Student: The site is a mostly helical patch where arginines lie among acidic side chains and exposed leucines and alanines. How does a binder suit such mixed chemistry? The target is a helix-turn-helix domain-containing protein from Streptomyces.

Target sequence: MRRLPKGEERASLAADFARLYEDEQLSIRAIQARTGYSYTGIRTLLIEARVTFREPARSETTLALADDCARLYRRDLSIRAVAAEVGYGYRYTRDLIVLGGAVLRDGDGRSRTAAVEASR

Starting nanobody: QVQLVESGGGLVQPRGSLRLSCAASGFISSILAISWYRQAPGKEREMVSTITYYGGSTNYSDSVKGRFTISRDNAKNTVYLHMNSLKPEDTAVYYCNADTRRDDPWGQGTQVTVSS

Modelled complex:
Amino acid sequence: MRRLPKGEERASLAADFARLYEDEQLSIRAIQARTGYSYTGIRTLLIEARVTFREPARSETTLALADDCARLYRRDLSIRAVAAEVGYGYRYTRDLIVLGGAVLRDGDGRSRTAAVEASR
Amino acid sequence: QVQLVESGGGLVQPRGSLRLSCAASGFISSILAISWYRQAPGKEREMVSTITYYGGSTNYSDSVKGRFTISRDNAKNTVYLHMNSLKPEDTAVYYCNADTRRDDPWGQGTQVTVSS
Repeated sequence: MRRLPKGEERASLAADFARLYEDEQLSIRAIQARTGYSYTGIRTLLIEARVTFREPARSETTLALADDCARLYRRDLSIRAVAAEVGYGYRYTRDLIVLGGAVLRDGDGRSRTAAVEASR
Repeated sequence: QVQLVESGGGLVQPRGSLRLSCAASGFISSILAISWYRQAPGKEREMVSTITYYGGSTNYSDSVKGRFTISRDNAKNTVYLHMNSLKPEDTAVYYCNADTRRDDPWGQGTQVTVSS
């Protein structure tokens, strides 16, 4: 995890995080994936930038993320590639792809146990 | 908004090489992925390759695997398509397309012609 800077560098980083959070509508986890700072460090700087945290209006934020995942998946990217880009785990990302309206390709709907058996 | 400008197309002999460029400008931080598409006369536009912005994950259509390579230069905000072992079947207008949260802008296209 990257350590937070001090002084003017800290203020500049906080402004960058605020832009990612407010203007680009990224989650803190997505910012962590892009920047390598800890969840706590990012949240601290968002507080310092006086960001109004989104309520987890679960349906709206989740649907926007699901749409991102589905659009990426439709570009023929693997679930792992989509997960890496959006900053979440494989299973959650797969669920988001389906929620976003994409049809899973052959083999992507299999359970973890079934996938292990198929690879034998 | 994001604007995309392709360059590097041209006329090339079979088995030749070209490098296409897709320069992005504007609200670049909104980009999740850049894809190359191509459209030959009388055919539907087809995806050629994709690269994700942060993960750097790539994907290729079966028709170009092993011959084309997509890459990104973060300092120049430019995505490249390195095309090797070109065939007459690769003749098309090549377009780049960005996945953003607001829209999916297209570049103007660049013509690639592989002589037969």

Tutor: Every structure and binding effect here comes from computational prediction, without measurement. Numbering runs sequentially along each chain. Initially, the binder's CDR1 touches target Asp68, Leu72 and Arg75, CDR2 lies along the stretch from Arg75 to Glu85, and CDR3 reaches Asp68, Arg71 and Arg75. Substitutions are all in the binder, and each variant is compared with the reference, the best design so far.

Student: Is p.Ser30Asp with p.Ala98Glu a gain or a loss for binding?

Tutor: A predicted loss. Ser30 in CDR1 has no steady target contact, and Ala98 in CDR3 only grazes target Arg75. With both acidic, no reliable pose emerges, and neither can be singled out.

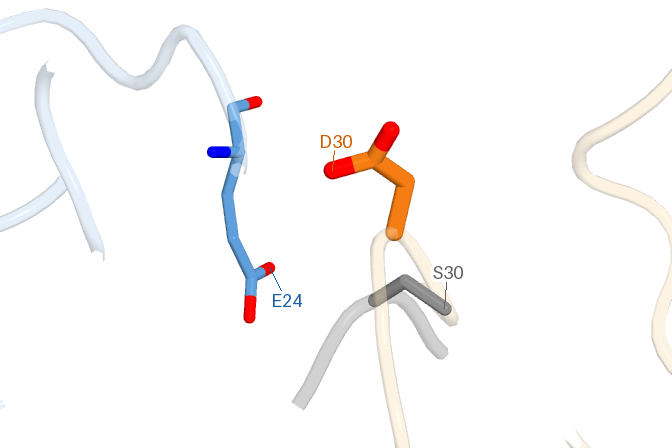
p.Ser30Asp near target Glu24, with the old side chain gray, the new one orange and target residues blue. Throughout, dashed lines are the polar contacts of just the one model drawn; the description keeps to bonds found in a majority of the models.

Student: Does p.Ser35Arg favour binding or disfavour it?

Tutor: Disfavours it, by prediction. Ser35 in CDR1 hydrogen-bonds to target Arg75, whereas the variant has no trustworthy placement. Arginine probably brings too much bulk, along with a like charge.

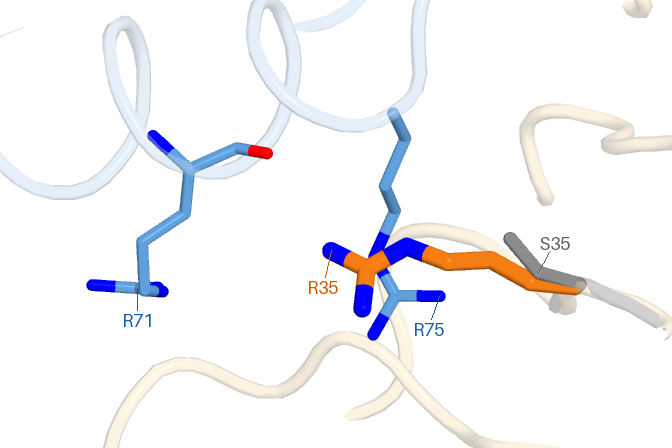
p.Ser35Arg with target Arg71 and Arg75.

Student: With p.Asp99Tyr, is binding tightened or loosened?

Tutor: Loosened, as modelled. Asp99 in CDR3 forms salt bridges with target Arg71 and Arg75. Tyrosine replaces that compact acid with a large neutral ring, and the pose becomes uncertain.

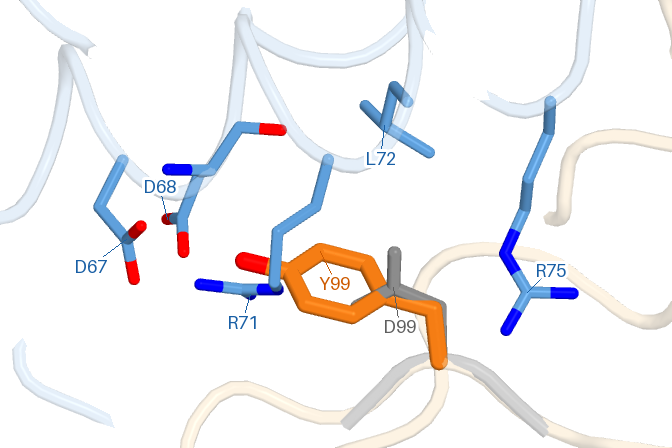
p.Asp99Tyr with target Asp68, Arg71, Leu72 and Arg75.

Student: Should p.Arg101Met with p.Asp104Glu be considered a gain-of-binding variant?

Tutor: No, it is predicted to lose binding. In CDR3, Arg101 pairs with target Asp68 and rests against Glu24 and Leu26, though near the like-charged Arg34. Asp104 just brushes target Arg75. The variant finds no convincing pose. Methionine cannot keep the salt bridge, but the two effects are confounded.

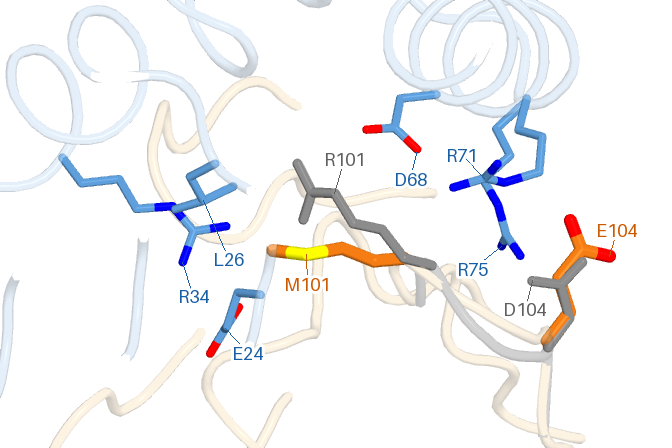
p.Arg101Met and p.Asp104Glu with target Glu24, Leu26, Asp68, Arg71 and Arg75.

Student: Is p.Tyr54Phe with p.Ala98Gln a gain or a loss?

Tutor: A computed loss. Tyr54 in CDR2 lies against target Arg34 and Glu85, with a backbone hydrogen bond to the latter. The variant drops its hydroxyl, enlarges residue 98 and cannot be placed confidently. Both variants that enlarge Ala98 fare worse, but neither isolates it.

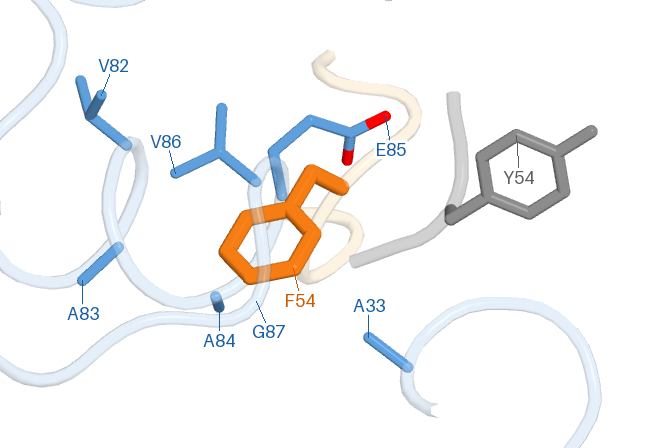
p.Tyr54Phe with target Ala33, Ala84 and Glu85.

Student: Does p.Leu32Glu favour binding or disfavour it?

Tutor: The prediction disfavours it. Leu32 in CDR1 sits against target Asp68 and Leu72. Glutamate gives no dependable pose, plausibly because it puts a negative charge beside an acid and a hydrophobic side chain.

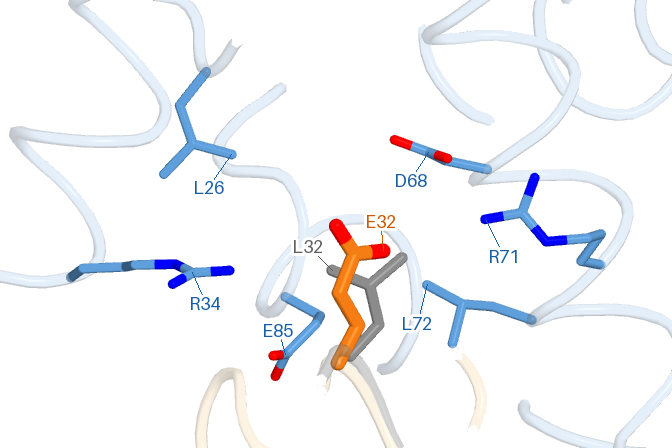
p.Leu32Glu with target Asp68, Leu72 and Glu85.

Student: With p.Gly55Ala, is binding tightened or loosened?

Tutor: Tightened, in the model. This CDR2 residue keeps its backbone hydrogen bond to target Glu85, and the new methyl group meets target Ala84, a small nonpolar match that may explain the gain. Binder Asp104 also acquires a salt bridge to target Arg71. This variant becomes the reference.

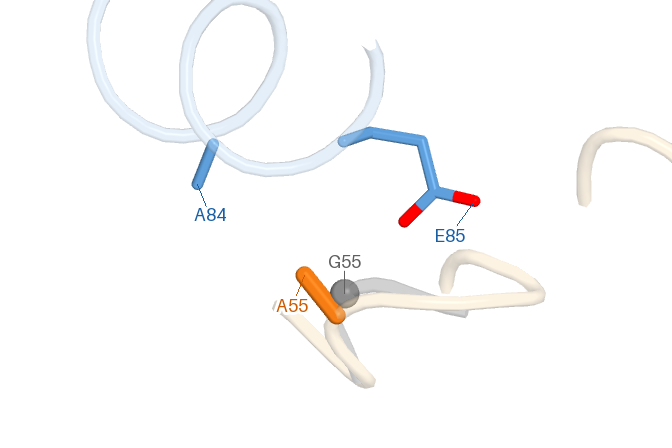
p.Gly55Ala with target Ala84 and Glu85.

Student: Should p.Asp99Lys be considered a gain-of-binding variant?

Tutor: No, predicted binding falls sharply. Asp99 bridges target Arg71 and Arg75, so a long, positive lysine presumably faces repulsion from both. No credible pose remains.

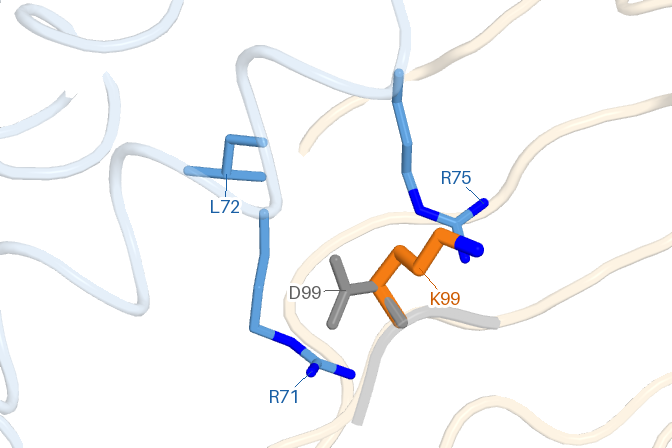
p.Asp99Lys with target Arg71, Leu72 and Arg75.

Student: Is p.Ser57Asp with p.Arg101Phe a gain or a loss?

Tutor: A large predicted loss, with the pose unresolved. Ser57 in CDR2 touches target Ala81, while Arg101 has its salt bridge to target Asp68 and a backbone hydrogen bond to Arg71. Either adding charge beside the alanine or removing the bridge could be responsible.

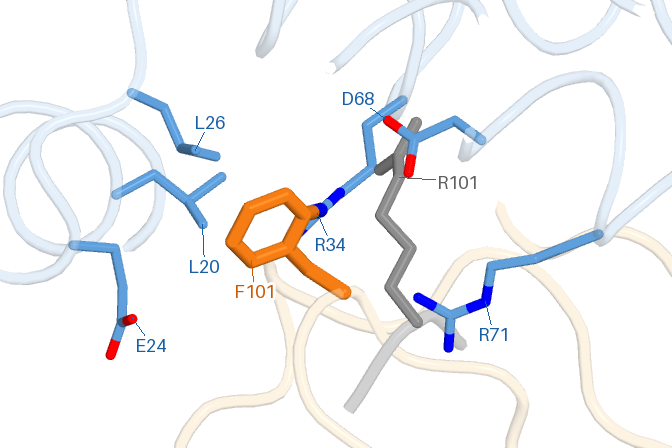
p.Arg101Phe with target Glu24, Leu26, Asp68 and Arg71.

Student: Does p.Asp99Ser favour binding or disfavour it?

Tutor: Neither, the model suggests. Serine gives up both salt bridges but still touches target Arg75. Binder Asn97 gains a backbone hydrogen bond to Arg75, and framework Met47 reaches target Asp76, while binder Asn59 loses a hydrogen bond to Asp76. The charge at 99 looks dispensable if the residue stays small and polar. The reference is unchanged.

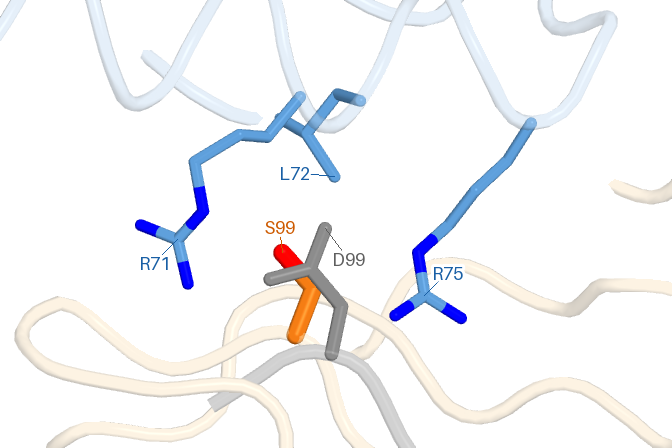
p.Asp99Ser with target Arg71, Leu72 and Arg75.

Student: With p.Tyr54Ile and p.Asp99Tyr, is binding tightened or loosened?

Tutor: Loosened, by prediction. Ile54 keeps the backbone bond to target Glu85 and adds contact with Ala33 and Arg34. Tyr99 hydrogen-bonds to target Asp68 and spreads across Arg71, Leu72 and Arg75, but the salt bridges go, as does binder Thr50's contact with Arg75. Touching more need not mean fitting better. Tyr99 is suspect, given its earlier result alone.

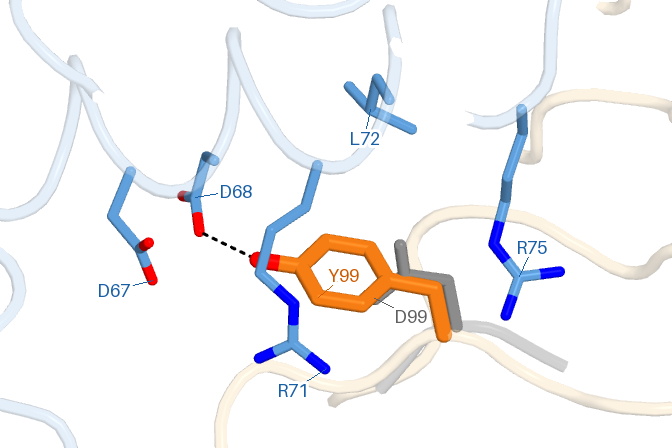
p.Asp99Tyr with target Asp68, Arg71, Leu72 and Arg75.

Student: Should p.Thr100Ile be considered a gain-of-binding variant?

Tutor: No, computed binding is about level. Thr100 in CDR3 scarcely reaches target Arg71, and isoleucine has no lasting contact. Binder Asp103 gains a backbone hydrogen bond to Arg71 while Asp104 loses its bridge there, perhaps an even trade. The substitution is not kept.

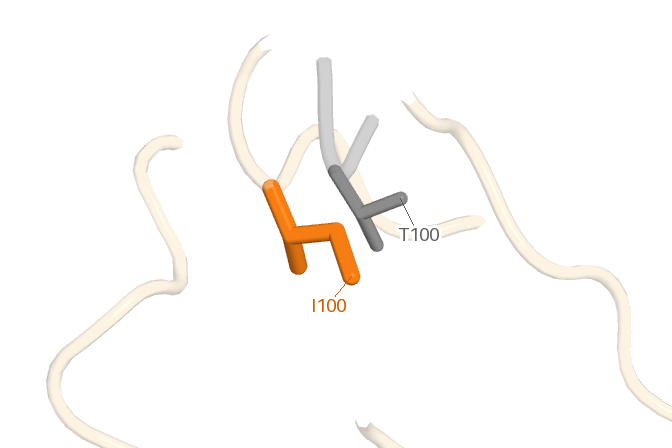
p.Thr100Ile, with no target residue close enough to draw.

Student: Is p.Phe27Ala a gain or a loss?

Tutor: A wash, as predicted. Neither side chain at this CDR1 position holds a steady contact with the target, so the ring apparently adds little at the interface. The reference keeps Phe27.

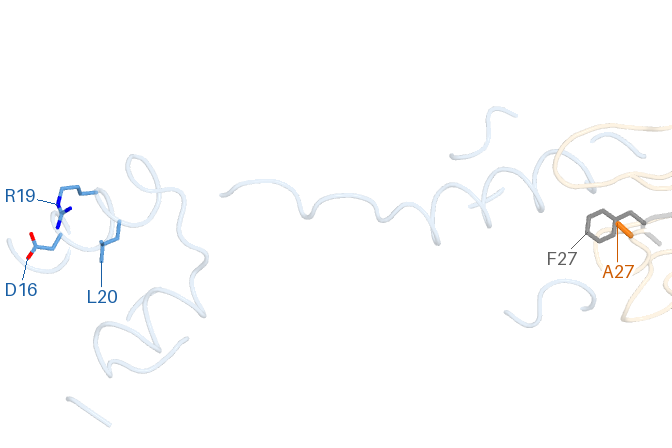
p.Phe27Ala with target Asp16, Arg19 and Leu20.

Student: Does p.Asp99Phe favour binding or disfavour it?

Tutor: Disfavours it, in the model. The bridges to target Arg71 and Arg75 are impossible, and no firm pose appears. Since serine is tolerated and both aromatics fare worse, bulk is a likelier explanation than lost charge alone.

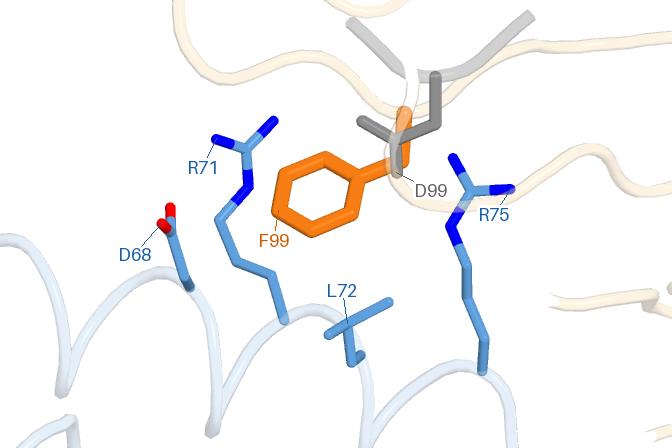
p.Asp99Phe with target Asp68, Arg71, Leu72 and Arg75.

Student: With p.Thr52His and p.Asn59Lys, is binding tightened or loosened?

Tutor: Greatly loosened, by prediction. In CDR2, Thr52 nestles against target Leu77 and hydrogen-bonds to Glu85, while Asn59 hydrogen-bonds to target Asp76, including its backbone. The variant has no reliable pose. Larger side chains may disrupt these short-range bonds, even though lysine complements aspartate in charge, but the blame cannot be divided.

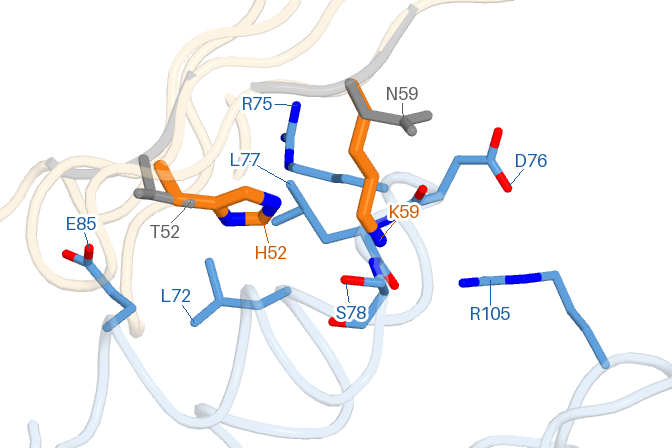
p.Thr52His and p.Asn59Lys with target Asp76, Leu77 and Glu85.

Student: Should p.Tyr53Trp with p.Tyr54Arg be considered a gain-of-binding variant?

Tutor: Yes, it is predicted to gain binding, and it becomes the reference. Both CDR2 tyrosines make backbone hydrogen bonds to target Glu85. Arg54 keeps its bond and packing, while Trp53 only skims Glu85. Arginine may suit that acidic neighbour, but no salt bridge appears, so the contacts leave the gain unexplained and neither substitution earns the credit alone.

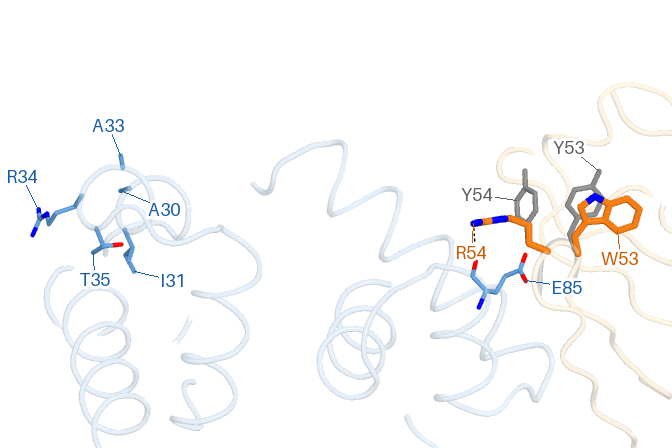
p.Tyr53Trp and p.Tyr54Arg with target Ala33, Arg34 and Glu85.

Student: Is p.Asp104Glu by itself a gain or a loss?

Tutor: A predicted gain, carried into the reference. Asp104 bridges target Arg71 and Arg75, whereas Glu104 bridges only Arg75, which binder Asp99 releases. The longer acid may reach Arg75 with better geometry. This also casts suspicion on Met101 in the earlier pairing, though the background differs.

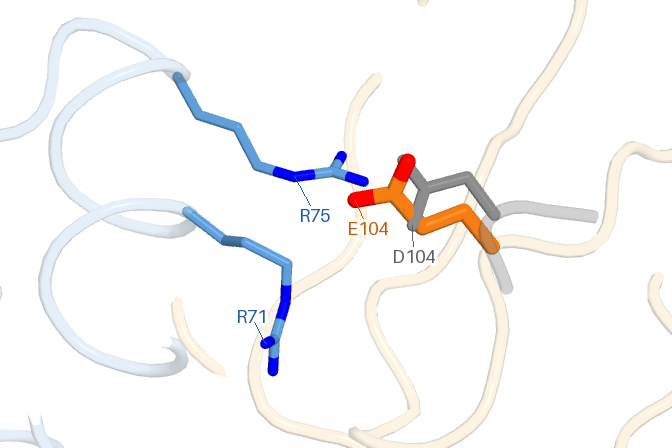
p.Asp104Glu with target Arg71 and Arg75.

Student: Does p.Ser35Asp favour binding or disfavour it?

Tutor: The prediction strongly disfavours it. Serine's hydrogen bond to target Arg75 becomes a salt bridge, and binder Asp99 bridges Arg75 again. However, binder Met47 and Asn97 lose their hold on Arg75, and Thr50 leaves target Leu77. Crowding acids around one arginine may disturb its seat. With arginine also worse here, position 35 seems to need a small, neutral side chain.

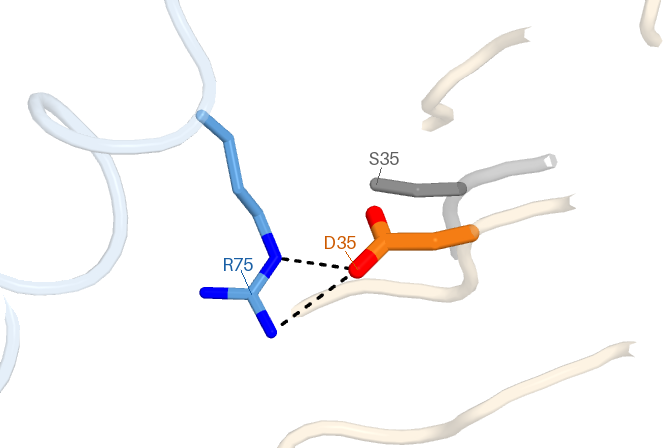
p.Ser35Asp with target Arg75.

Student: With p.Trp53Gly and p.Glu104Val, is binding tightened or loosened?

Tutor: Loosened, as computed. Gly53 restores a backbone hydrogen bond to target Glu85, but Val104 makes only glancing contact with target Arg75, where glutamate has a salt bridge. Binder Asp99 takes up that bridge, and Leu32 loses target Leu72. Losing the acid is a plausible cause, though removing tryptophan may matter too.

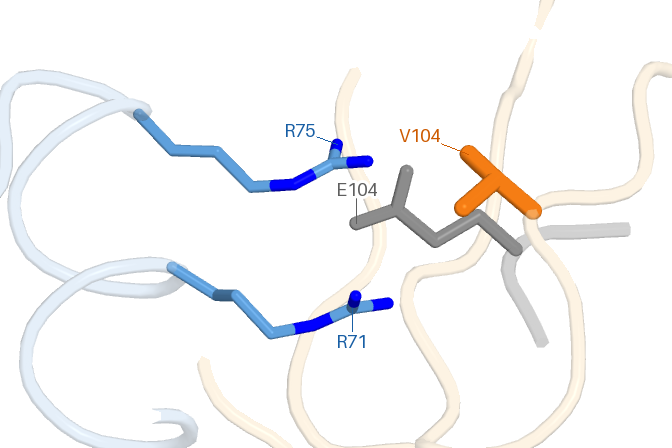
p.Glu104Val with target Arg71 and Arg75.

Student: Which design is best overall?

Tutor: The one carrying p.Tyr53Trp, p.Tyr54Arg, p.Gly55Ala and p.Asp104Glu. Its predicted binding is far better than that of the starting nanobody, although the modelled interface is only moderately confident.

Final sequence: QVQLVESGGGLVQPRGSLRLSCAASGFISSILAISWYRQAPGKEREMVSTITWRAGSTNYSDSVKGRFTISRDNAKNTVYLHMNSLKPEDTAVYYCNADTRRDEPWGQGTQVTVSS

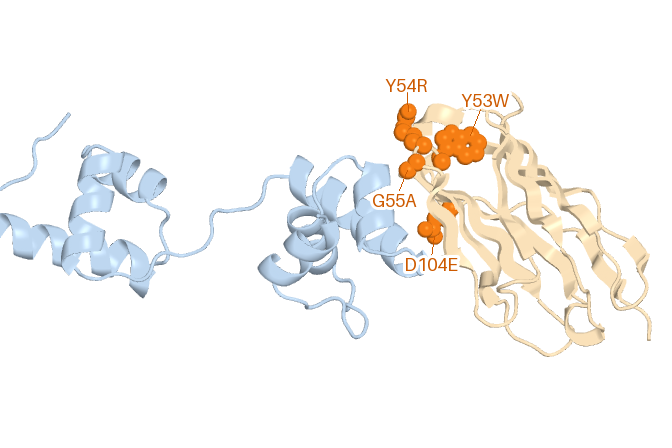
The whole final complex, with the target pale blue, the binder pale orange and side chains that differ from the start as orange spheres.

Student: What does this target want from a binder?

Tutor: The predictions favour surrounding target Arg75 with a small, neutral Ser35, hydrogen-bonding Asn97, packing from Met47 and Thr50, and a long acid at 104. Target Arg71 pairs with binder Asp99, though serine does about as well there. Target Asp68 and Leu72 suit a hydrophobic Leu32 and, judging from paired substitutions only, a positive Arg101.

Along CDR2, they favour compact polar residues, with Thr52 at target Leu77 and Glu85, Ser57 at Ala81 and Asn59 at Asp76, again on evidence from paired changes. Binder residues 54 and 55 hold Glu85 through backbone hydrogen bonds, Ala55 adds a methyl against target Ala84, and Trp53 with Arg54 is favoured as a pair. The changes tried at binder positions 27 and 100 make little difference.

The predictions argue against either charge at 35, an acid at 32, and aromatic or positive side chains at 99. Above all, they favour side chains that fit their surroundings, since an extra salt bridge or broader contact can accompany a worse design.